# Editing a nanobody against ribosomal protein eS24

The target was small ribosomal subunit protein eS24 from Methanomicrobia.

Target sequence: MDIKVLEEKKNPLLQRREVKFSVSHNLGTPSREEIKAKIAAYLNSKPELVIVDHMRSDFGRRETKGYAKIYETEEHMKKTETEHIVQRNAKKEPKKEGEEEKK

Starting nanobody, numbered sequentially along the chain: QVQLQESGGGLVQPGGSLRLSCAASGSISSIRSEGWYRQDPGKGRELVALIFKSDDTYYAGSVKGRFTISRDNAKNTVYLEMSSLKPEDTAVYYCNALVVPSKYEAEDFWGQGTQVTVSS

Modelled complex:
Amino acid sequence: MDIKVLEEKKNPLLQRREVKFSVSHNLGTPSREEIKAKIAAYLNSKPELVIVDHMRSDFGRRETKGYAKIYETEEHMKKTETEHIVQRNAKKEPKKEGEEEKK
Amino acid sequence: QVQLQESGGGLVQPGGSLRLSCAASGSISSIRSEGWYRQDPGKGRELVALIFKSDDTYYAGSVKGRFTISRDNAKNTVYLEMSSLKPEDTAVYYCNALVVPSKYEAEDFWGQGTQVTVSS
Repeated sequence: MDIKVLEEKKNPLLQRREVKFSVSHNLGTPSREEIKAKIAAYLNSKPELVIVDHMRSDFGRRETKGYAKIYETEEHMKKTETEHIVQRNAKKEPKKEGEEEKK
Repeated sequence: QVQLQESGGGLVQPGGSLRLSCAASGSISSIRSEGWYRQDPGKGRELVALIFKSDDTYYAGSVKGRFTISRDNAKNTVYLEMSSLKPEDTAVYYCNALVVPSKYEAEDFWGQGTQVTVSS
């Protein structure tokens, strides 16, 4: 797996960092866990503070692109993400959820 | 800019132990994390273990309690001590380092891979 961070922005309104990433995968789609770990290392954070929000795979190009949010503390992450992510984290997150797919 | 050299792979019986080593050289002061990945023939790649600059560690659930990652800063070497090895641990193991020399620059570096085979 080769991950590239395409863009990183700080979002002061939501007190988080927002990262657009791409992953080139040789033999399979990377797991959300692997992506969390790699992004955490990149940003000198912890996997527990990283939410992988949306991923879209293109097996024709062996590439996955996605969006991650990195919080400063677990407390702020749970406060911010409970409104959206807790209800969705038990399920697959396909783009079929209309506006919610955006988050 | 960072070179990773792996060693310690080989053939081992089930229940056995093996120690993998990954020596880092070059511009190593900006390494943010180091770790091990593995890839089975015909299957996807799996993260095995990471050690962060803070000395925090992370283990995949399949190896937790059996594998230990550690770092020797004097030798710039990261180790993966594998015990209670099972046939499903058979894979090519790759050392990885994430180097972040500045806030907006990050590069992954990889070793050549070392084969671990667990079979009687």

All structures and outcomes here were predicted by a model, and none was measured in a lab.

## E107R

The binder's E107 sat in CDR3, with no contacts to assign because the starting design could not be placed reliably. The arginine design ranked higher and became the current lead. R107 lay against target D2 and formed a salt bridge, suggesting that the reversal replaced repulsion with attraction.

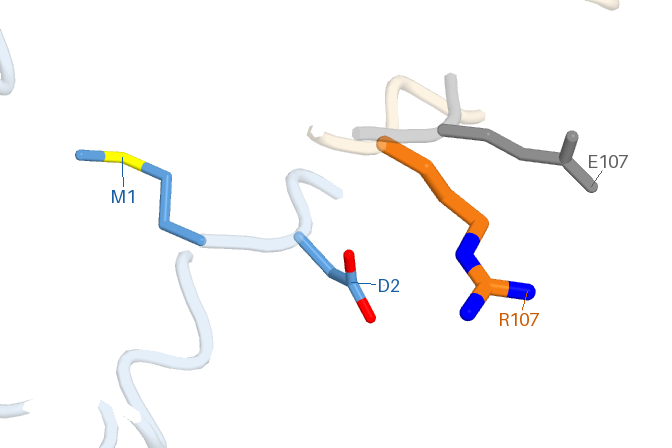
E107R near target M1 and D2, with the old binder overlaid on the new pose (old side chain gray, new orange, target blue). Throughout, dashed lines are the polar contacts of just the one model drawn; only those that persist from model to model count as bonds in the text.

## L98R/K103N/A106Y/D108T

In CDR3, L98 touched target K38, A41 and Y42, while K103 had a backbone hydrogen bond with Y42. A106 and D108 paired backbones with target I3 and M1, and D108 formed a salt bridge with K38. The result was a large predicted loss, with no dependable pose. Adding positive charge near K38 while removing its acidic partner may have contributed.

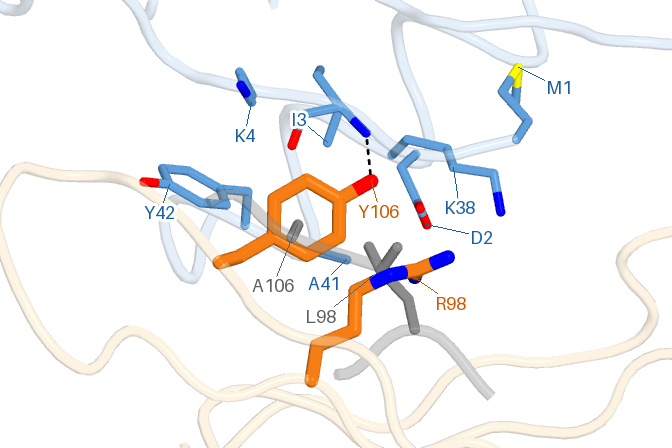
A106Y and L98R with target M1 to K4, K38, A41 and Y42.

## Y58E/L98I

Y58 in CDR2 grazed target E33, and L98 rested on target K38, A41 and Y42. This design ranked lower and could not be placed with confidence. Glutamate might have repelled E33, or isoleucine's branch near the backbone might have fitted poorly.

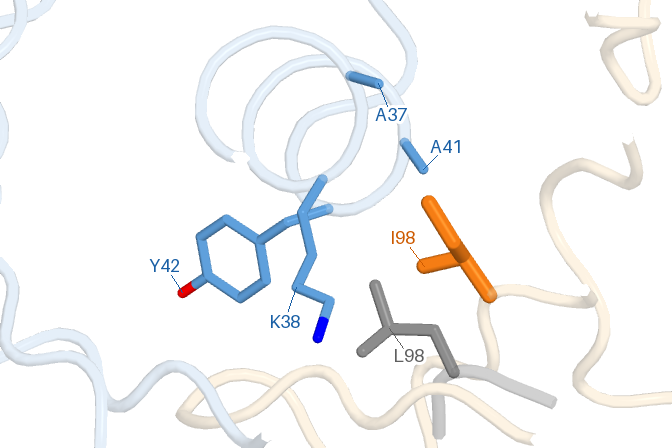
L98I beside target A37, K38, A41 and Y42.

## D108L

D108 hydrogen-bonded to the backbone of target M1 and paired its charge with target K38. Leucine was predicted to diminish binding sharply, and the pose became uncertain. This single edit showed that the position mattered, probably because leucine can make neither a salt bridge nor side-chain hydrogen bonds.

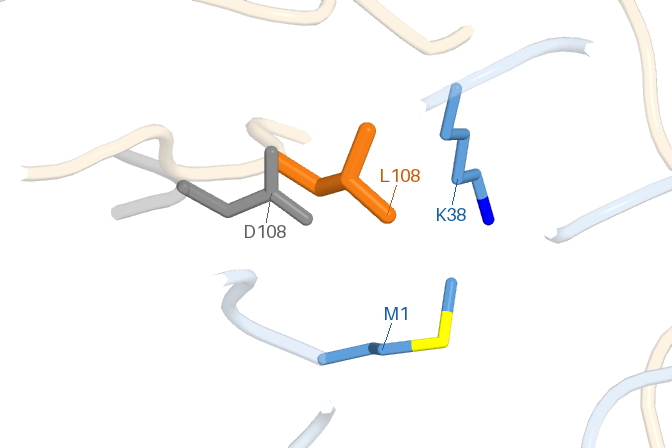
D108L beside target M1 and K38.

## F52Y/S54D

In CDR2, F52 lay across target A40, A41 and P47, while S54 had no lasting contact. The ranking was essentially unchanged, so the current lead stayed. Y52 gained a hydrogen bond to the target's A37 backbone, and D54 a salt bridge with target K46. Such exposed bonds may only repay the cost of displacing water.

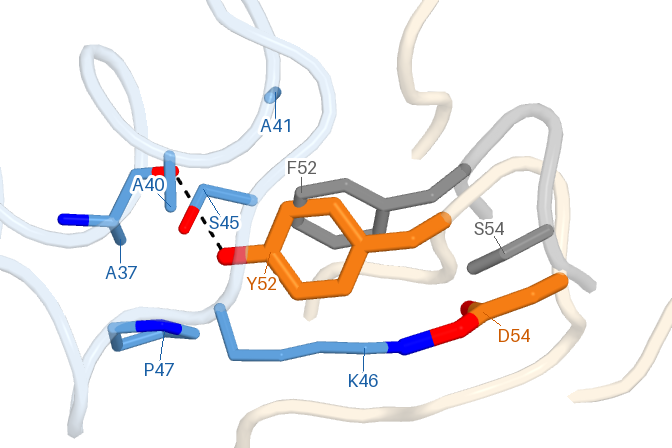
F52Y and S54D with target A37, A40, A41 and S45 to P47.

## R32S/L50A/F52L/D108M

R32 in CDR1 hydrogen-bonded to the target's Y42 backbone, and L50 in CDR2 brushed target A37. F52 covered target A40, A41 and P47, and D108 engaged M1 and K38. The design was far inferior by the score and had no reliable pose. Losing the aspartate could have been enough, judging from D108L, though three other side chains also shrank.

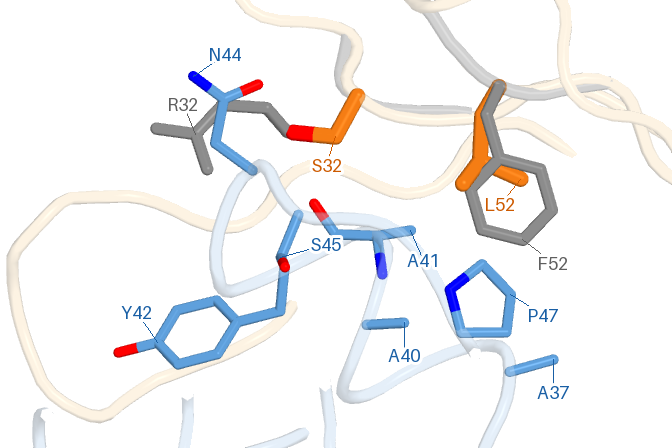
F52L and R32S overlaid on the earlier pose, near target A37, A40 to Y42, N44, S45 and P47.

## F52Y/V100L

F52 sat on target A40, A41 and P47, and V100 in CDR3 touched target Y42. The pair brought a predicted gain and was carried forward. Y52 kept that packing and added a hydrogen bond to the A37 backbone, while L100 stayed on Y42. Binder Y58 also reached A37, although L98 lost A41 and Y42. Since F52Y had been neutral alongside S54D, the longer leucine may have helped, but neither edit was tested alone.

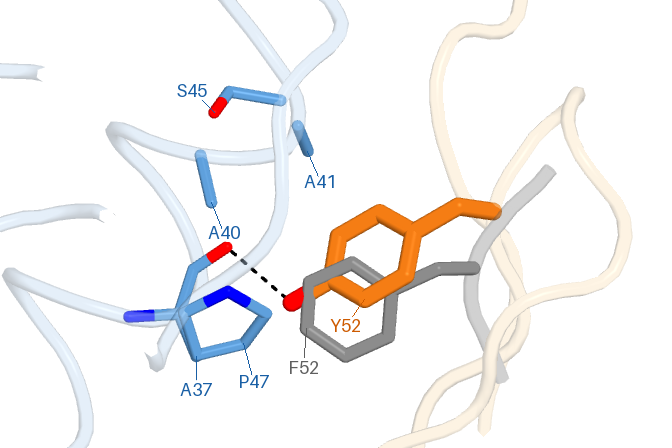
F52Y among target A37, A40, A41, S45 and P47.

## Y52D/N96Y/K103L/A106L

Y52 covered the target's A40, A41 and P47 patch, and N96 in CDR3 hydrogen-bonded to target K38. K103 and A106 made backbone bonds with target Y42 and I3. The design ranked far lower, with no trustworthy pose. Placing a charge on the nonpolar patch and crowding K38 were both plausible causes.

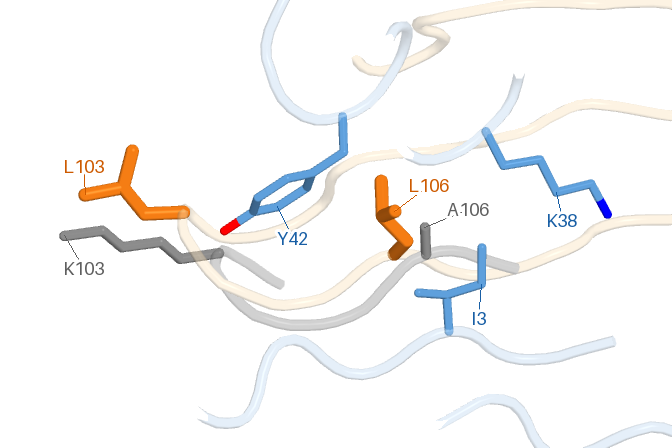
A106L and K103L near target I3, K38 and Y42.

## L50N/Y59M/N96S/L100F

L50 lay against target A37 and K38, and Y59 in CDR2 had a backbone bond with target K91. N96 bonded to target K38, and L100 touched Y42. A large predicted loss followed, leaving the placement unresolved. Serine may have been too short to reach K38, or phenylalanine too bulky beside Y42.

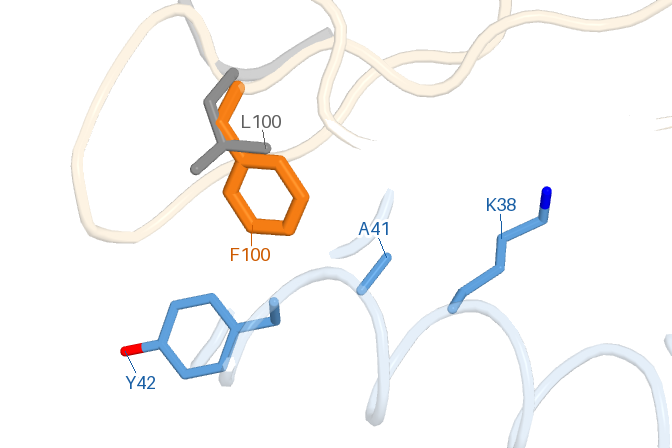
L100F beside target K38, A41 and Y42.

## R32F/L50F/D56A/Y59A

R32 hydrogen-bonded to target N44 and the Y42 backbone. In CDR2, L50 touched target A37 and K38, D56 touched K46, and Y59 bonded with K91. These edits were predicted to diminish binding greatly, and no clear pose emerged. Phenylalanine cannot supply arginine's hydrogen bonds, which was one possible cause among several.

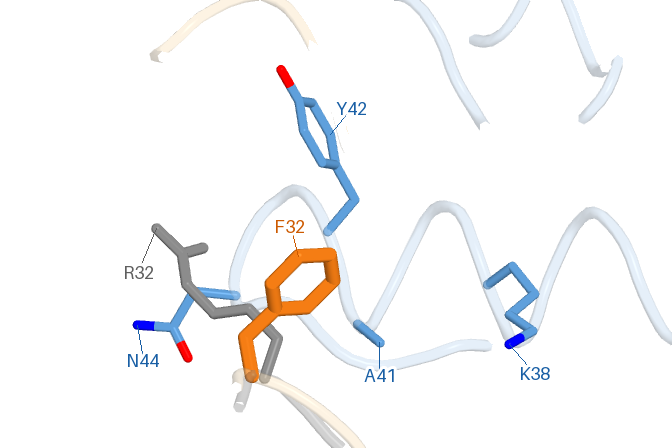
R32F near target K38, A41, Y42 and N44.

## D56A/Y104H

D56 rested against target K46, and Y104 in CDR3 paired backbones with target V5. The design ranked about level with the current lead and was not kept. Both contacts survived, suggesting that neither depended on the original side chain.

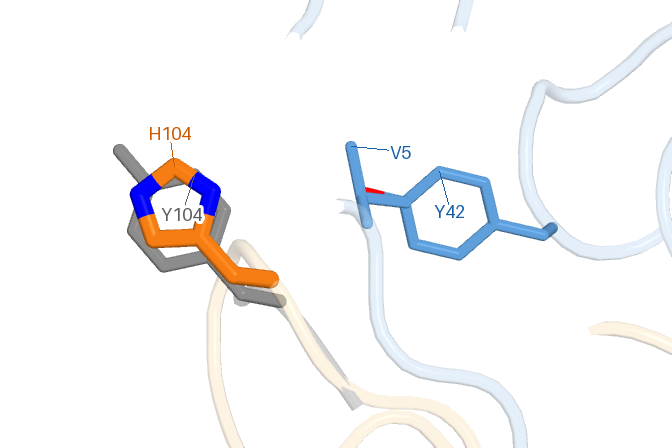
Y104H near target V5 and Y42.

## S54N/D56A/L98F/K103R

S54 had no regular partner. D56 touched target K46, L98 touched K38, and K103 had its backbone bond with Y42. This design was superior by the score and became the current lead. N54 hydrogen-bonded to the target's S45 backbone, and F98 spread across target I3, K38 and A41. A56 and R103 preserved the earlier contacts, while binder L50 and Y58 drew back from A37. The new bond and broader aromatic packing may have outweighed that retreat.

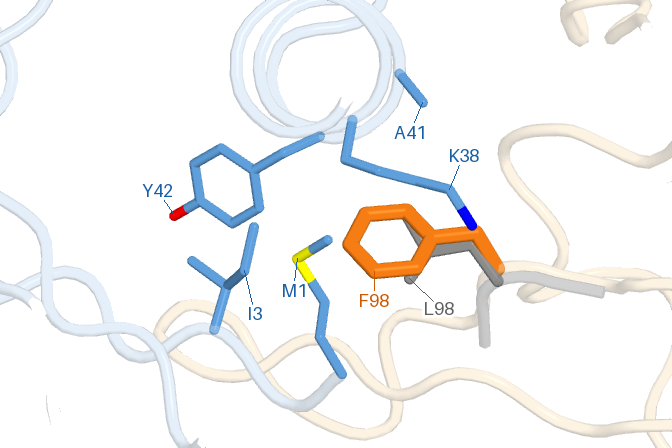
L98F among target M1, I3, K38, A41 and Y42.

## Y58I/F98I

Y58 lay against target E33, and F98 spanned target I3, K38 and A41. The double edit was far inferior by the score and left the pose in doubt. Isoleucine probably could not cover the same surfaces as the rings. As with Y58E/L98I, the two positions changed together, so their effects could not be separated.

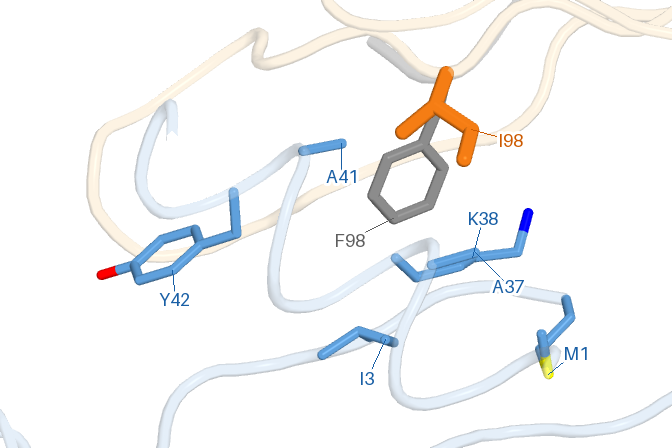
F98I with target M1, I3, A37, K38, A41 and Y42.

## E34M/T57L/P101I/Y104H

The binder's E34 (CDR1), T57 (CDR2) and P101 (CDR3) had no persistent target contacts. Y104 packed against target V5 and paired with its backbone. The combination was predicted to boost binding and became the current lead.

M34 still had no steady partner, L57 and I101 only skimmed target P47 and D2, and H104 kept the backbone bond. Binder R32 gained a bond to the target's A41 backbone, while binder E105 moved close to the similarly charged D2. These contacts did not clearly explain the gain.

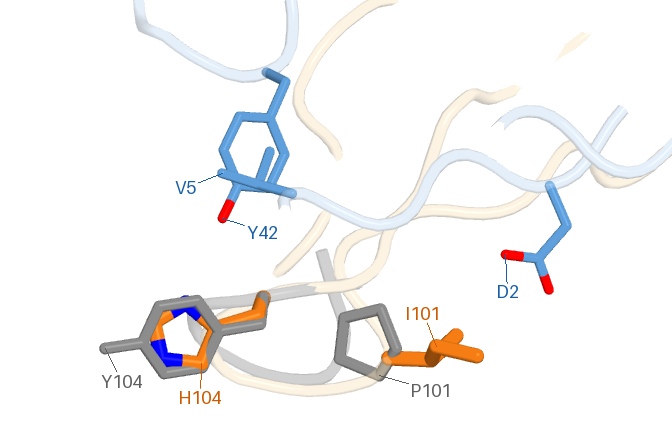
Y104H and P101I near target D2, V5 and Y42.

## L50W/Y52P

L50 only brushed target A37 and K38, whereas Y52 bonded to the A37 backbone and covered A40, A41 and P47. The design ranked far lower. W50 packed against A37, K38 and A41, but P52 held no steady contact, and the binder's framework residues Y37 and L47 lost packing on target K38 and E34. Tryptophan may have wedged the surfaces apart, or proline may have distorted CDR2.

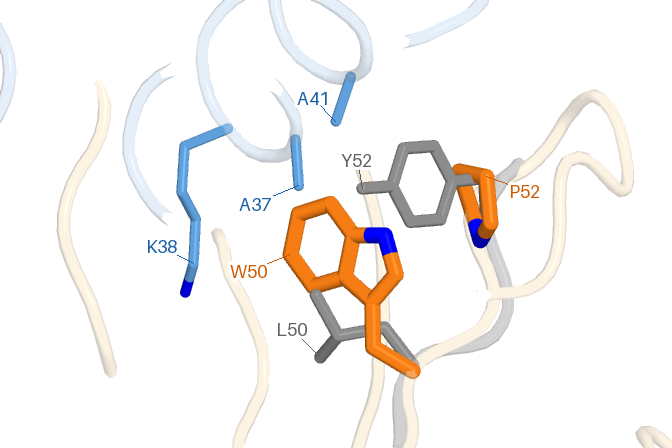
Y52P and L50W near target A37, K38 and A41, with the old binder overlaid on the new pose.

## Y52L/H104Y

Y52 occupied the same target patch, and H104 paired backbones with target V5. Predicted binding hardly moved, and the current lead stayed. L52 kept A40 and A41 but gave up P47 and the hydrogen bond, while Y104 retained the V5 pairing. Nonpolar coverage at 52 therefore seemed more important than the hydroxyl, unless Y104 compensated.

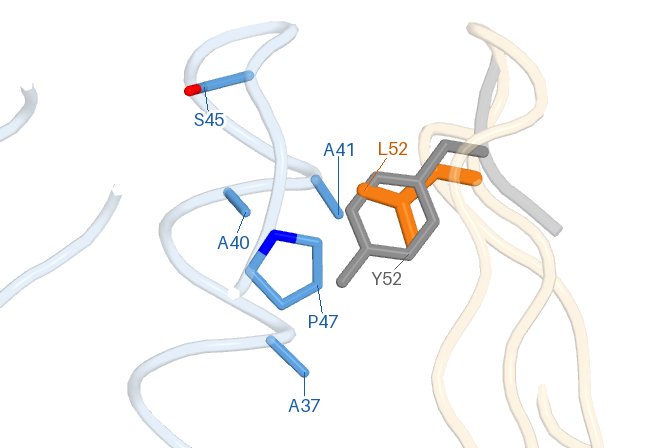
Y52L among target A37, A40, A41, S45 and P47.

## N54L

N54 hydrogen-bonded to the backbones of target N44 and S45. The leucine design was inferior by the score. L54 merely grazed N44, and binder R32 traded its bond with target A41 for one with N44. Leucine is close to asparagine in size, so the missing amide was the likely cause.

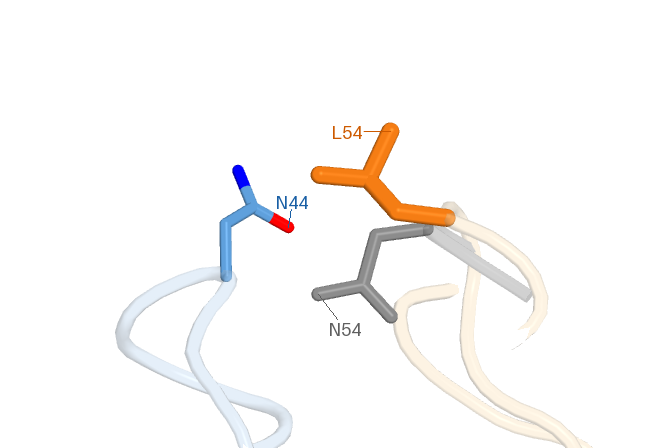
N54L beside target N44, with the old binder overlaid on the new pose.

## N54Q/L100Y

N54 bonded to the target's N44 and S45 loop, and L100 leaned on target Y42. The outcome was a large predicted loss. Q54 kept the S45 bond but lost N44, and Y100 still touched Y42. Glutamine may have been too long, or the ring too large, a possibility also raised by the design containing L100F.

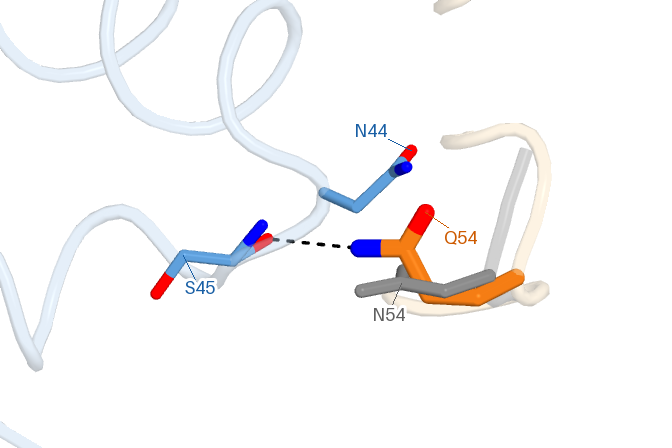
N54Q beside target N44 and S45.

## N54Y/A56S/L57V/A106I

N54 held the target's N44 and S45 backbones, A56 touched target K46, L57 skimmed P47, and A106 paired backbones with I3. This design ranked lower. Y54 and V57 had no stable contacts, and S56 only brushed K46. I106 added packing on I3 and Y42, which apparently did not offset the loosened CDR2.

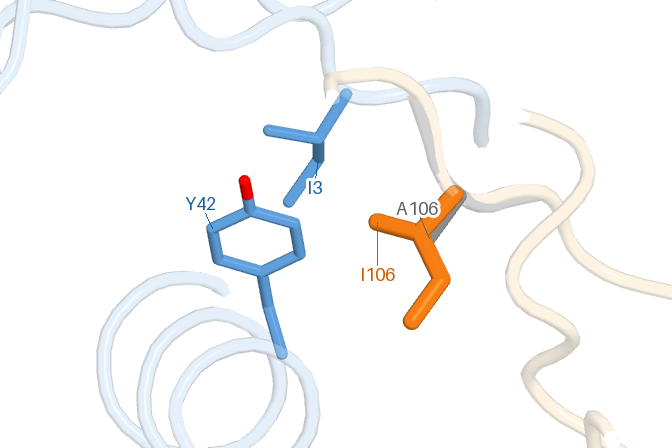
A106I beside target I3 and Y42.

## What this target wants from a binder

The best design carried R32 and the other original contacts' side chains alongside E34M/F52Y/S54N/D56A/T57L/L98F/V100L/P101I/K103R/Y104H/E107R. It ranked far above the start and had a confidently predicted interface.

Final sequence: QVQLQESGGGLVQPGGSLRLSCAASGSISSIRSMGWYRQDPGKGRELVALIYKNDALYYAGSVKGRFTISRDNAKNTVYLEMSSLKPEDTAVYYCNAFVLISRHEARDFWGQGTQVTVSS

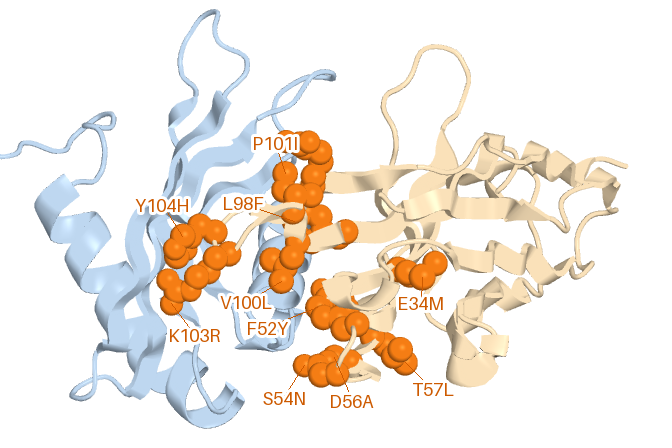
The final complex, with the target pale blue, the binder pale orange and the changed side chains as orange spheres.

The predictions favored a CDR3 whose backbone ran along the target's first strand, with binder positions 104, 106 and 108 meeting V5, I3 and M1. Histidine or tyrosine served at 104. Single edits supported arginine at 107, facing target D2, and aspartate at 108, facing target K38. The binder's Y37 and N96 also hydrogen-bonded to that lysine.

On the target's helix, the predictions favored nonpolar coverage: phenylalanine at binder position 98, leucine at 100, and tyrosine or leucine at 52, with Y58 against target E33 and P47. These preferences came from combined edits and were less certain. Where the helix ended, exposed backbone suited hydrogen-bonding side chains, with binder R32 reaching A41 and Y42, and the short amide of N54 reaching N44 and S45.

The clearest things to avoid, by these predictions, were glutamate at 107 and leucine in place of D108 or N54. Isoleucine at 98, aromatic rings at 50 or 100, and aspartate or proline at 52 appeared only in lower-ranked combinations, so they remained suspects without individual proof.